# A minibinder meets a DUF4325 domain, one side chain at a time

Our starting design is a 71-residue minibinder that rests its second and fourth helices against a DUF4325 domain-containing protein from Lactococcus.

Target sequence: MRIILNFDKTTSRLAGNPYGKEVYHSQVEDKYINYSEPLTVVFPDNIKKVASSFVQGFFTVLVSKIGYEGIEEKVTIEAGSPKIAEDILGRIR

Starting binder: NKLSKKQKEGISKIAKILAKEHGLTKGQTNDLIELTIMDVEDDGMEKVIKGGIPYIIALILEIIETIKKNQ

Modelled complex:
């Protein structure tokens, strides 16, 4: 399953644990219900920097369902560049 | 290019002062420090060299506005 996250086009930085939880709840939770399938989460090209609090908030529910090991196995991050994707991935824990 | 521990501490001190002035919570202040350091290390080293402390202050103020809008 591939989910392209939607943010205001003027947004370049993401922060806040509650905001991360809200984005997962509103954009992912109802769509990604079969956790045996891979998930690709796409951050649009306008997103340049993502704080750890946002990432941890975003993945809170999924960590509770499949653990960090499940995320490592099932989840792929795509972003405007490989560096941004690696930065986001490194902030999950 | 990575910032030294001392350079990060300097940025953190400035960020904490400005965060307090703008009513940021502790969590928001931590986000501010993290995002400021990321911006400098990724894209801003030349700008810091040219603009010094005034550039860092302007960057921190910009990120504060982003943090307030994200909430």
């Amino acid at each position: 399953m591939r989910i392209i996250l939607n943010f205001d086009k003027t947004t370049s930085r993401l922060a806040g644990n509650p905001y991360g939880k809200e984005v997962y709840h509103s954009q992912v939770e109802d769509k990604y219900i079969n956790y045996s399938e891979p998930l690709t989460v796409v951050f649009p090209d306008n997103i340049k920097k993502v704080a750890s609090s946002f990432v941890q908030g975003f993945f809170t529910v999924l960590v509770s369902k499949i653990g960090y090991e499940g995320i490592e196995e099932k989840v792929t991050i795509e972003a405007g560049s490989p560096k941004i994707a690696e930065d986001i991935l490194g902030r999950i824990r | 290019n990575k910032l030294s521990k001392k350079q990060k501490e300097g940025i953190s001190k400035i960020a904490k002062i400005l965060a307090k002035e703008h009513g940021l919570t502790k969590g928001q202040t931590n986000d501010l420090i993290e995002l400021t350091i990321m911006d400098v290390e990724d894209d801003g080293m030349e700008k810091v060299i040219k603009g010094g402390i005034p550039y860092i202050i302007a960057l921190i103020l910009e990120i504060i506005e982003t943090i307030k809008k994200n909430q």

On binder helix 2, D31 and E34 hydrogen-bond around the target's S52 and S53, while L35 and M38 supply nonpolar contact. Farther along, the binder's acidic D39, D42 and D43 face the target's basic R13, K49 and K83. Helix 4 covers target R13 and reaches target A15 and Y19.

All structures and binding outcomes here are computed, not measured. Each variant mutates the baseline, meaning the best binder so far.

## Along helix 2

Is D31P an upgrade? No, it is a large predicted downgrade. Binder D31 sits against target A15 and hydrogen-bonds to the target's S53 and G16 backbone. With proline, no reliable pose emerges. Proline cannot make those side-chain bonds and tends to disrupt helices, and either problem could be responsible.

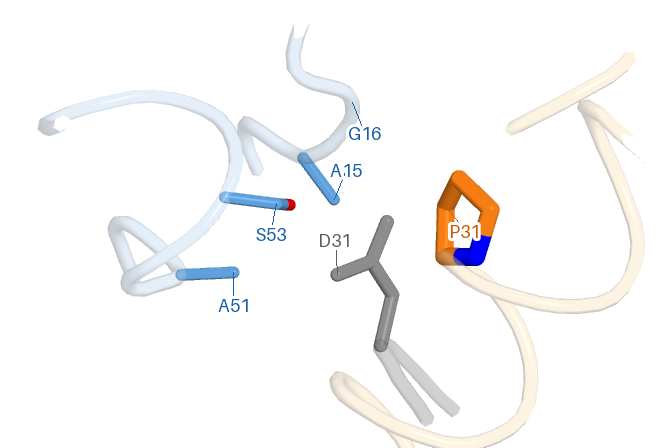
D31P near target A15, G16, A51 and S53, with the old side chain gray, the new one orange and target residues blue. Dashes in these pictures mark polar contacts in a single prediction; the text goes by what most predictions agree on, which may be fewer bonds.

Does D39Q cost us anything in binding? No, it gains predicted binding and becomes the baseline. The binder's salt bridge from D39 to target R13 becomes a hydrogen bond from Q39. Nearby, binder D42 no longer sits close to the like-charged target D87, and binder D43 loses its salt bridge to target K49. Thinning this acidic cluster may relieve repulsion while keeping a hold on the arginine.

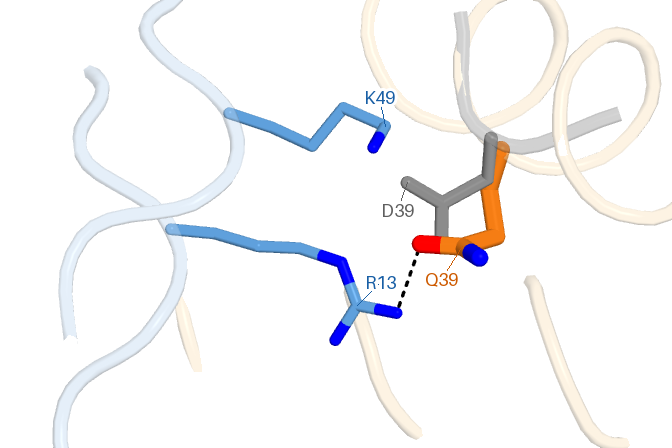
D39Q beside target R13 and K49.

Is binding enhanced by E34V? No, predicted binding is sharply diminished. Binder E34 lies against target A51 and S52, hydrogen-bonds to that serine's backbone and side chain, and forms a salt bridge with target R91. The valine variant cannot be placed with confidence, probably because a short, nonpolar side chain offers none of that polar chemistry.

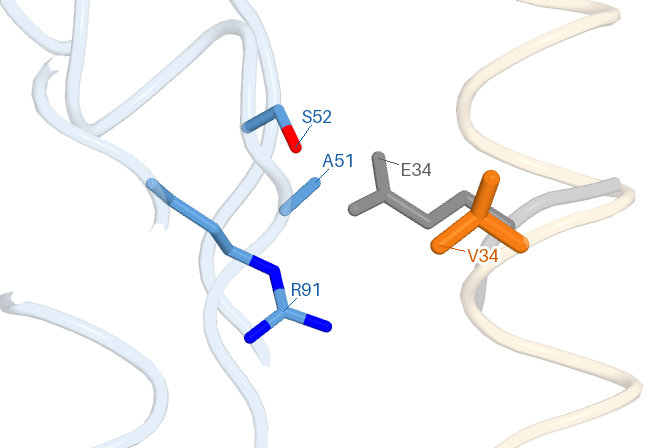
E34V with target A51, S52 and R91.

## Around the arginines and beyond the contact surface

True or false: M45L would outperform the baseline. False, the two are predicted to roughly tie, so methionine stays. This position on binder helix 3 makes no lasting target contact with either residue, which likely explains why the hydrophobic swap matters so little.

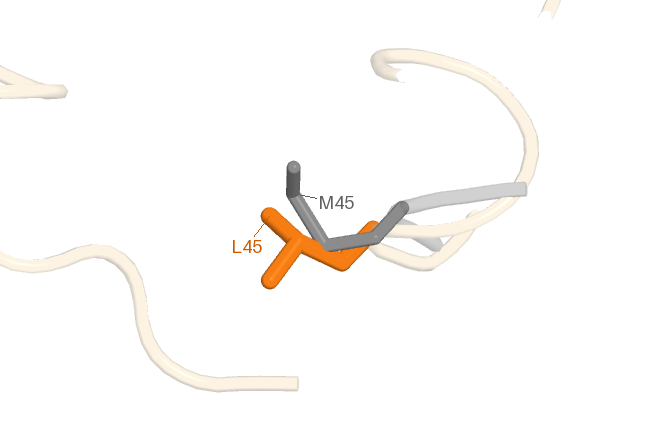
M45L, with no target residue near enough to draw.

Any binding benefit from M38Q+E62W? None, the pair is a major predicted liability. Binder M38 leans on target K49 and R91, whereas Q38 keeps only the lysine. Binder W62 lies against target R13 but cannot form the salt bridge that glutamate makes. Either loss could hurt, and this variant cannot separate them.

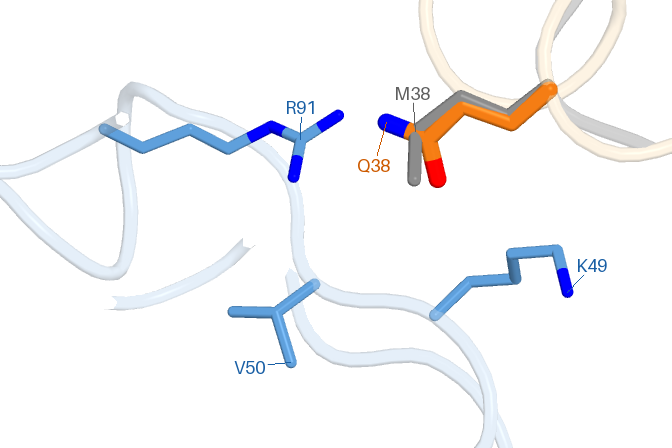
M38Q among target K49, V50 and R91.

True or false: T25S would cost the binder some binding. False, predicted binding is retained, though without a gain the baseline stands. Both threonine and serine are small and polar, and neither steadily touches the target from this binder loop.

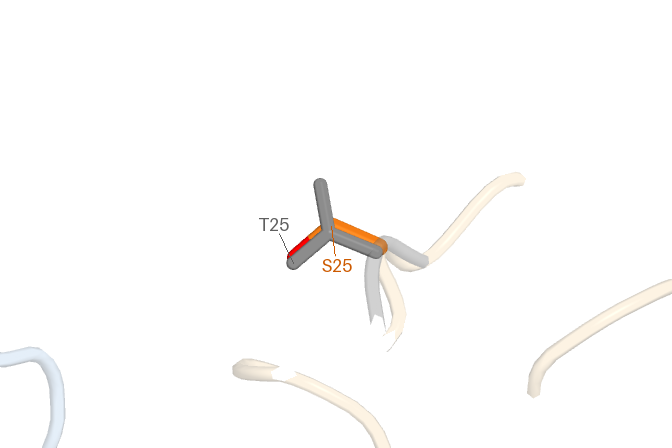
T25S, with no target residue within drawing range.

Is E62D an upgrade? No, it is more of a predicted sidegrade, and we keep glutamate. Aspartate is one carbon shorter but still forms the salt bridge to target R13. That suggests the exact reach matters little as long as the charges can pair.

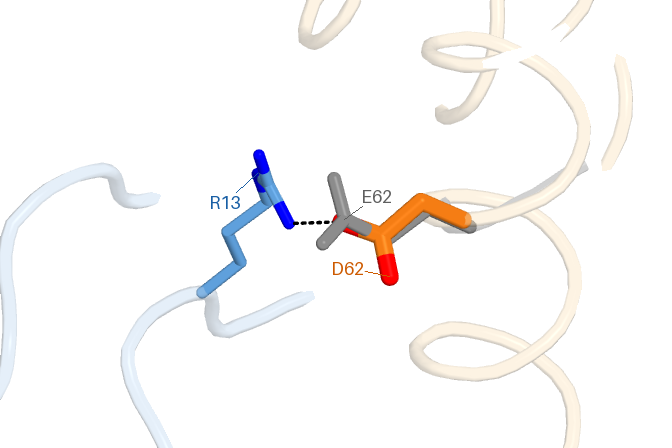
E62D next to target R13.

## The target's basic side chains and serine pair

Does D42Y cost us anything? Yes, a great deal of predicted binding is lost. Binder D42 rests against target K49 and forms salt bridges with target K49 and K83. Tyrosine still touches the first lysine but has no charge, and its bulky ring appears to offer nothing in exchange.

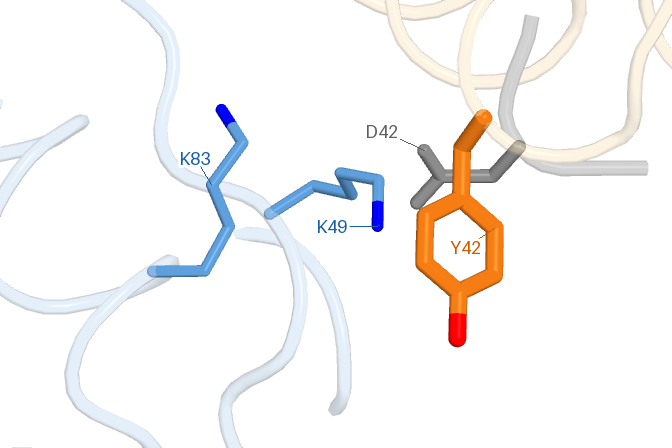
D42Y facing target K49 and K83.

Does E34M enhance binding? No, modelled binding falls steeply, and no convincing pose is found. Methionine has roughly glutamate's reach, but cannot reproduce its hydrogen bonds to target S52 or its salt bridge to target R91. Length alone seems insufficient here.

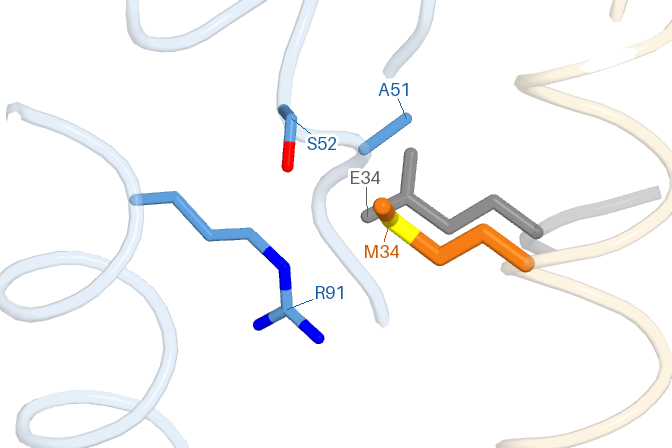
E34M near target A51, S52 and R91.

True or false: D42N would beat the baseline. False, it is predicted to underperform badly. Asparagine is close to aspartate in shape and stays against target K49, yet the salt bridges to target K49 and K83 disappear. Since tyrosine fares similarly, the likely problem is giving up those interactions with nothing to replace them.

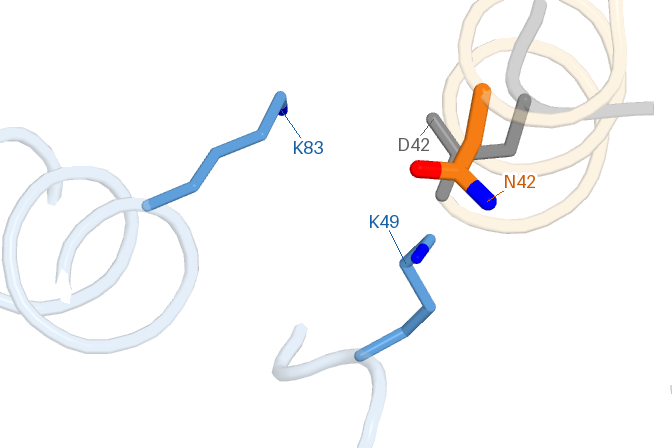
D42N alongside target K49 and K83.

Does I63E bring any benefit? None, it is a serious predicted liability. Like the isoleucine, binder E63 contacts target R13, and it adds a salt bridge there, while binder Q39 gains packing and a hydrogen bond with target K49. However, binder E62 loses its own bridge to target R13, binder N70 releases the target's A15 backbone, and binder D42 stops packing against target K49. The new acid may be competing with its neighbor and unsettling the wider interface.

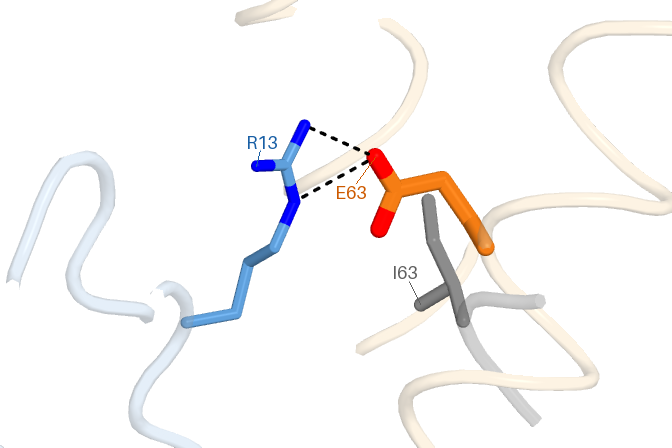
I63E beside target R13.

True or false: E34G would cost the binder some binding. True, the predicted loss is large, and the pose becomes uncertain. Glycine removes the side chain that engages target A51, S52 and R91, and may also loosen the helix. What it shares with valine and methionine is the missing carboxylate, the simplest explanation for all three results.

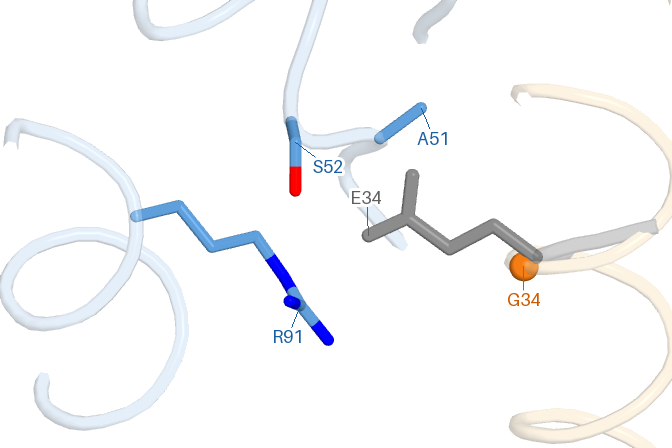
E34G opposite target A51, S52 and R91.

## Across helices 2 and 4

Is D31Y+D42Q an upgrade? No, it is a severe predicted downgrade, with no dependable pose. Tyrosine replaces a small acid that nestles against target A15 and A51 and hydrogen-bonds to target G16 and S53. Glutamine removes the charge that pairs with target K49 and K83. Both are plausible causes, and their shares are unknown.

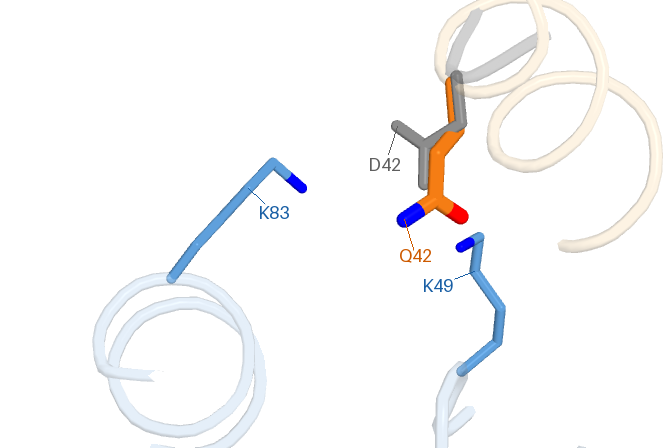
D42Q near target K49 and K83, with the variant laid onto the earlier design's pose.

Is there a binding cost to Q39Y+I67V? Yes, predicted binding drops. Binder Y39 keeps the hydrogen bond to target R13 and adds packing against target R13 and K49, while V67 loses isoleucine's faint brush with target A15. Binder D43 regains its salt bridge to target K49, and binder T66 gains a hydrogen bond to target R13, but binder D42 is again near target D87. That repulsion may contribute, though these mixed changes do not clearly explain the result.

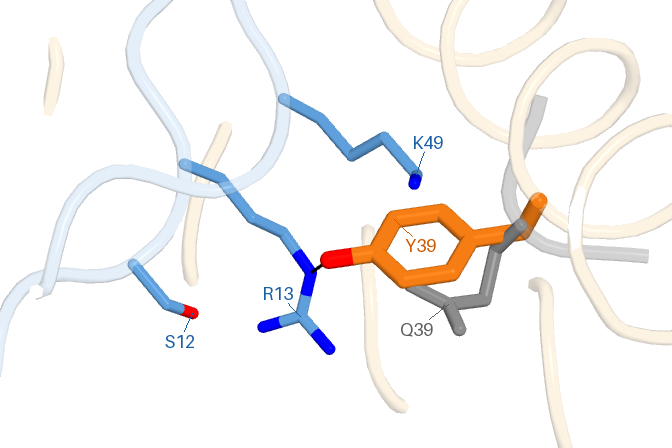
Q39Y with target S12, R13 and K49.

Is binding enhanced by E34Y+N70L? No, it is predicted to be greatly diminished, and the variant has no trustworthy placement. Tyrosine removes the carboxylate serving target S52 and R91. Leucine replaces an asparagine that touches target Y19 and hydrogen-bonds to the target's A15 backbone. Earlier variants suggest that losing binder E34 could be enough, so we learn little about leucine itself.

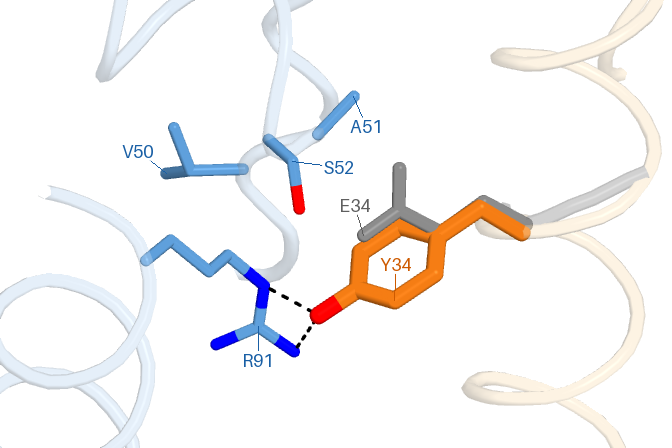
E34Y among target V50, A51, S52 and R91.

True or false: L35D would outperform the baseline. False, it falls far short in predicted binding. Binder L35 fits against target R13, K49 and A51. With aspartate the pose shifts, and the new side chain touches target A51 and hydrogen-bonds to target S52 and S53. Binder D31 loses its hold on target A15 and G16 and its hydrogen bond to target S53, bonding to the target's N17 backbone instead. The added acid seems to pull the helix out of a better arrangement.

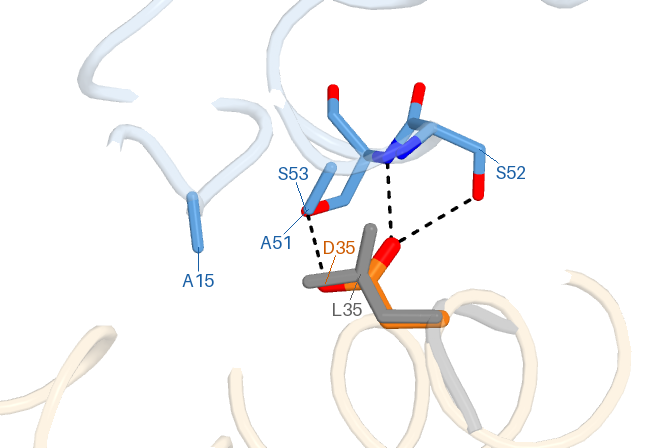
L35D near target A15, A51, S52 and S53, with the old binder laid onto the new pose.

Any binding benefit from D42S+N70Q? Yes, a predicted benefit, and both mutations join the baseline. Binder S42 gives up the salt bridges to target K49 and K83 but hydrogen-bonds to the former, which neither tyrosine nor asparagine does. Binder Q70 keeps the contacts with target A15 and Y19 and, one carbon longer, also hydrogen-bonds to the target's R13 backbone. These new bonds may outweigh the lost charge pairing, but neither mutation is tested alone, so the credit belongs to the pair.

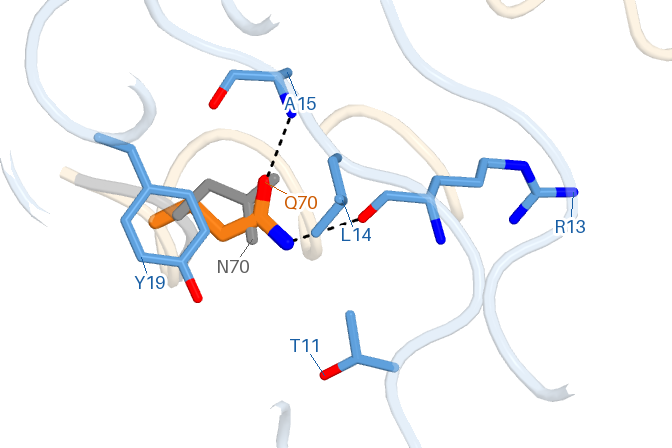
N70Q with target T11, R13, L14, A15 and Y19.

## The whole interface

The best design is D39Q+D42S+N70Q. It is predicted to bind far better than the start, and its interface is modelled with confidence.

Final binder: NKLSKKQKEGISKIAKILAKEHGLTKGQTNDLIELTIMQVESDGMEKVIKGGIPYIIALILEIIETIKKQQ

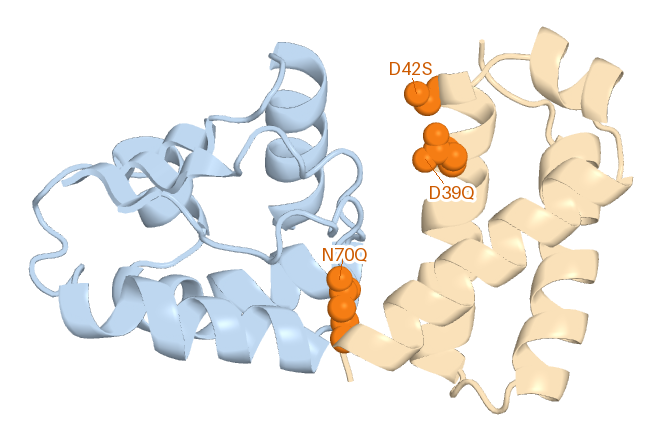
The final complex, with the target pale blue, the binder pale orange and the side chains of D39Q, D42S and N70Q as orange spheres.

What does this target want? The predictions favor acidic anchors on helix 2: binder D31 for the target's S53 and G16 backbone, and binder E34 for target S52 and R91. Every variant replacing either loses a reliable pose, with the clearest evidence at binder position 34. Beside them, the predictions favor nonpolar L35 and M38 on the binder, although the methionine is only changed as part of a pair.

Around target R13, the favored binder has a neutral amide at 39, an acid of either length at 62 and nonpolar isoleucine at 63, with T66 adding contact. Serine at binder position 42 does well together with glutamine at 70, the first bonding to target K49 and the second to the target's loop backbone. Conservative swaps at binder positions 25 and 45 make little difference.

The predictions argue against new acids at binder positions 35 and 63, and against removing the charge at 42 without a compensating interaction. Even on this basic surface, they favor well-placed polar contacts over simply adding negative charge.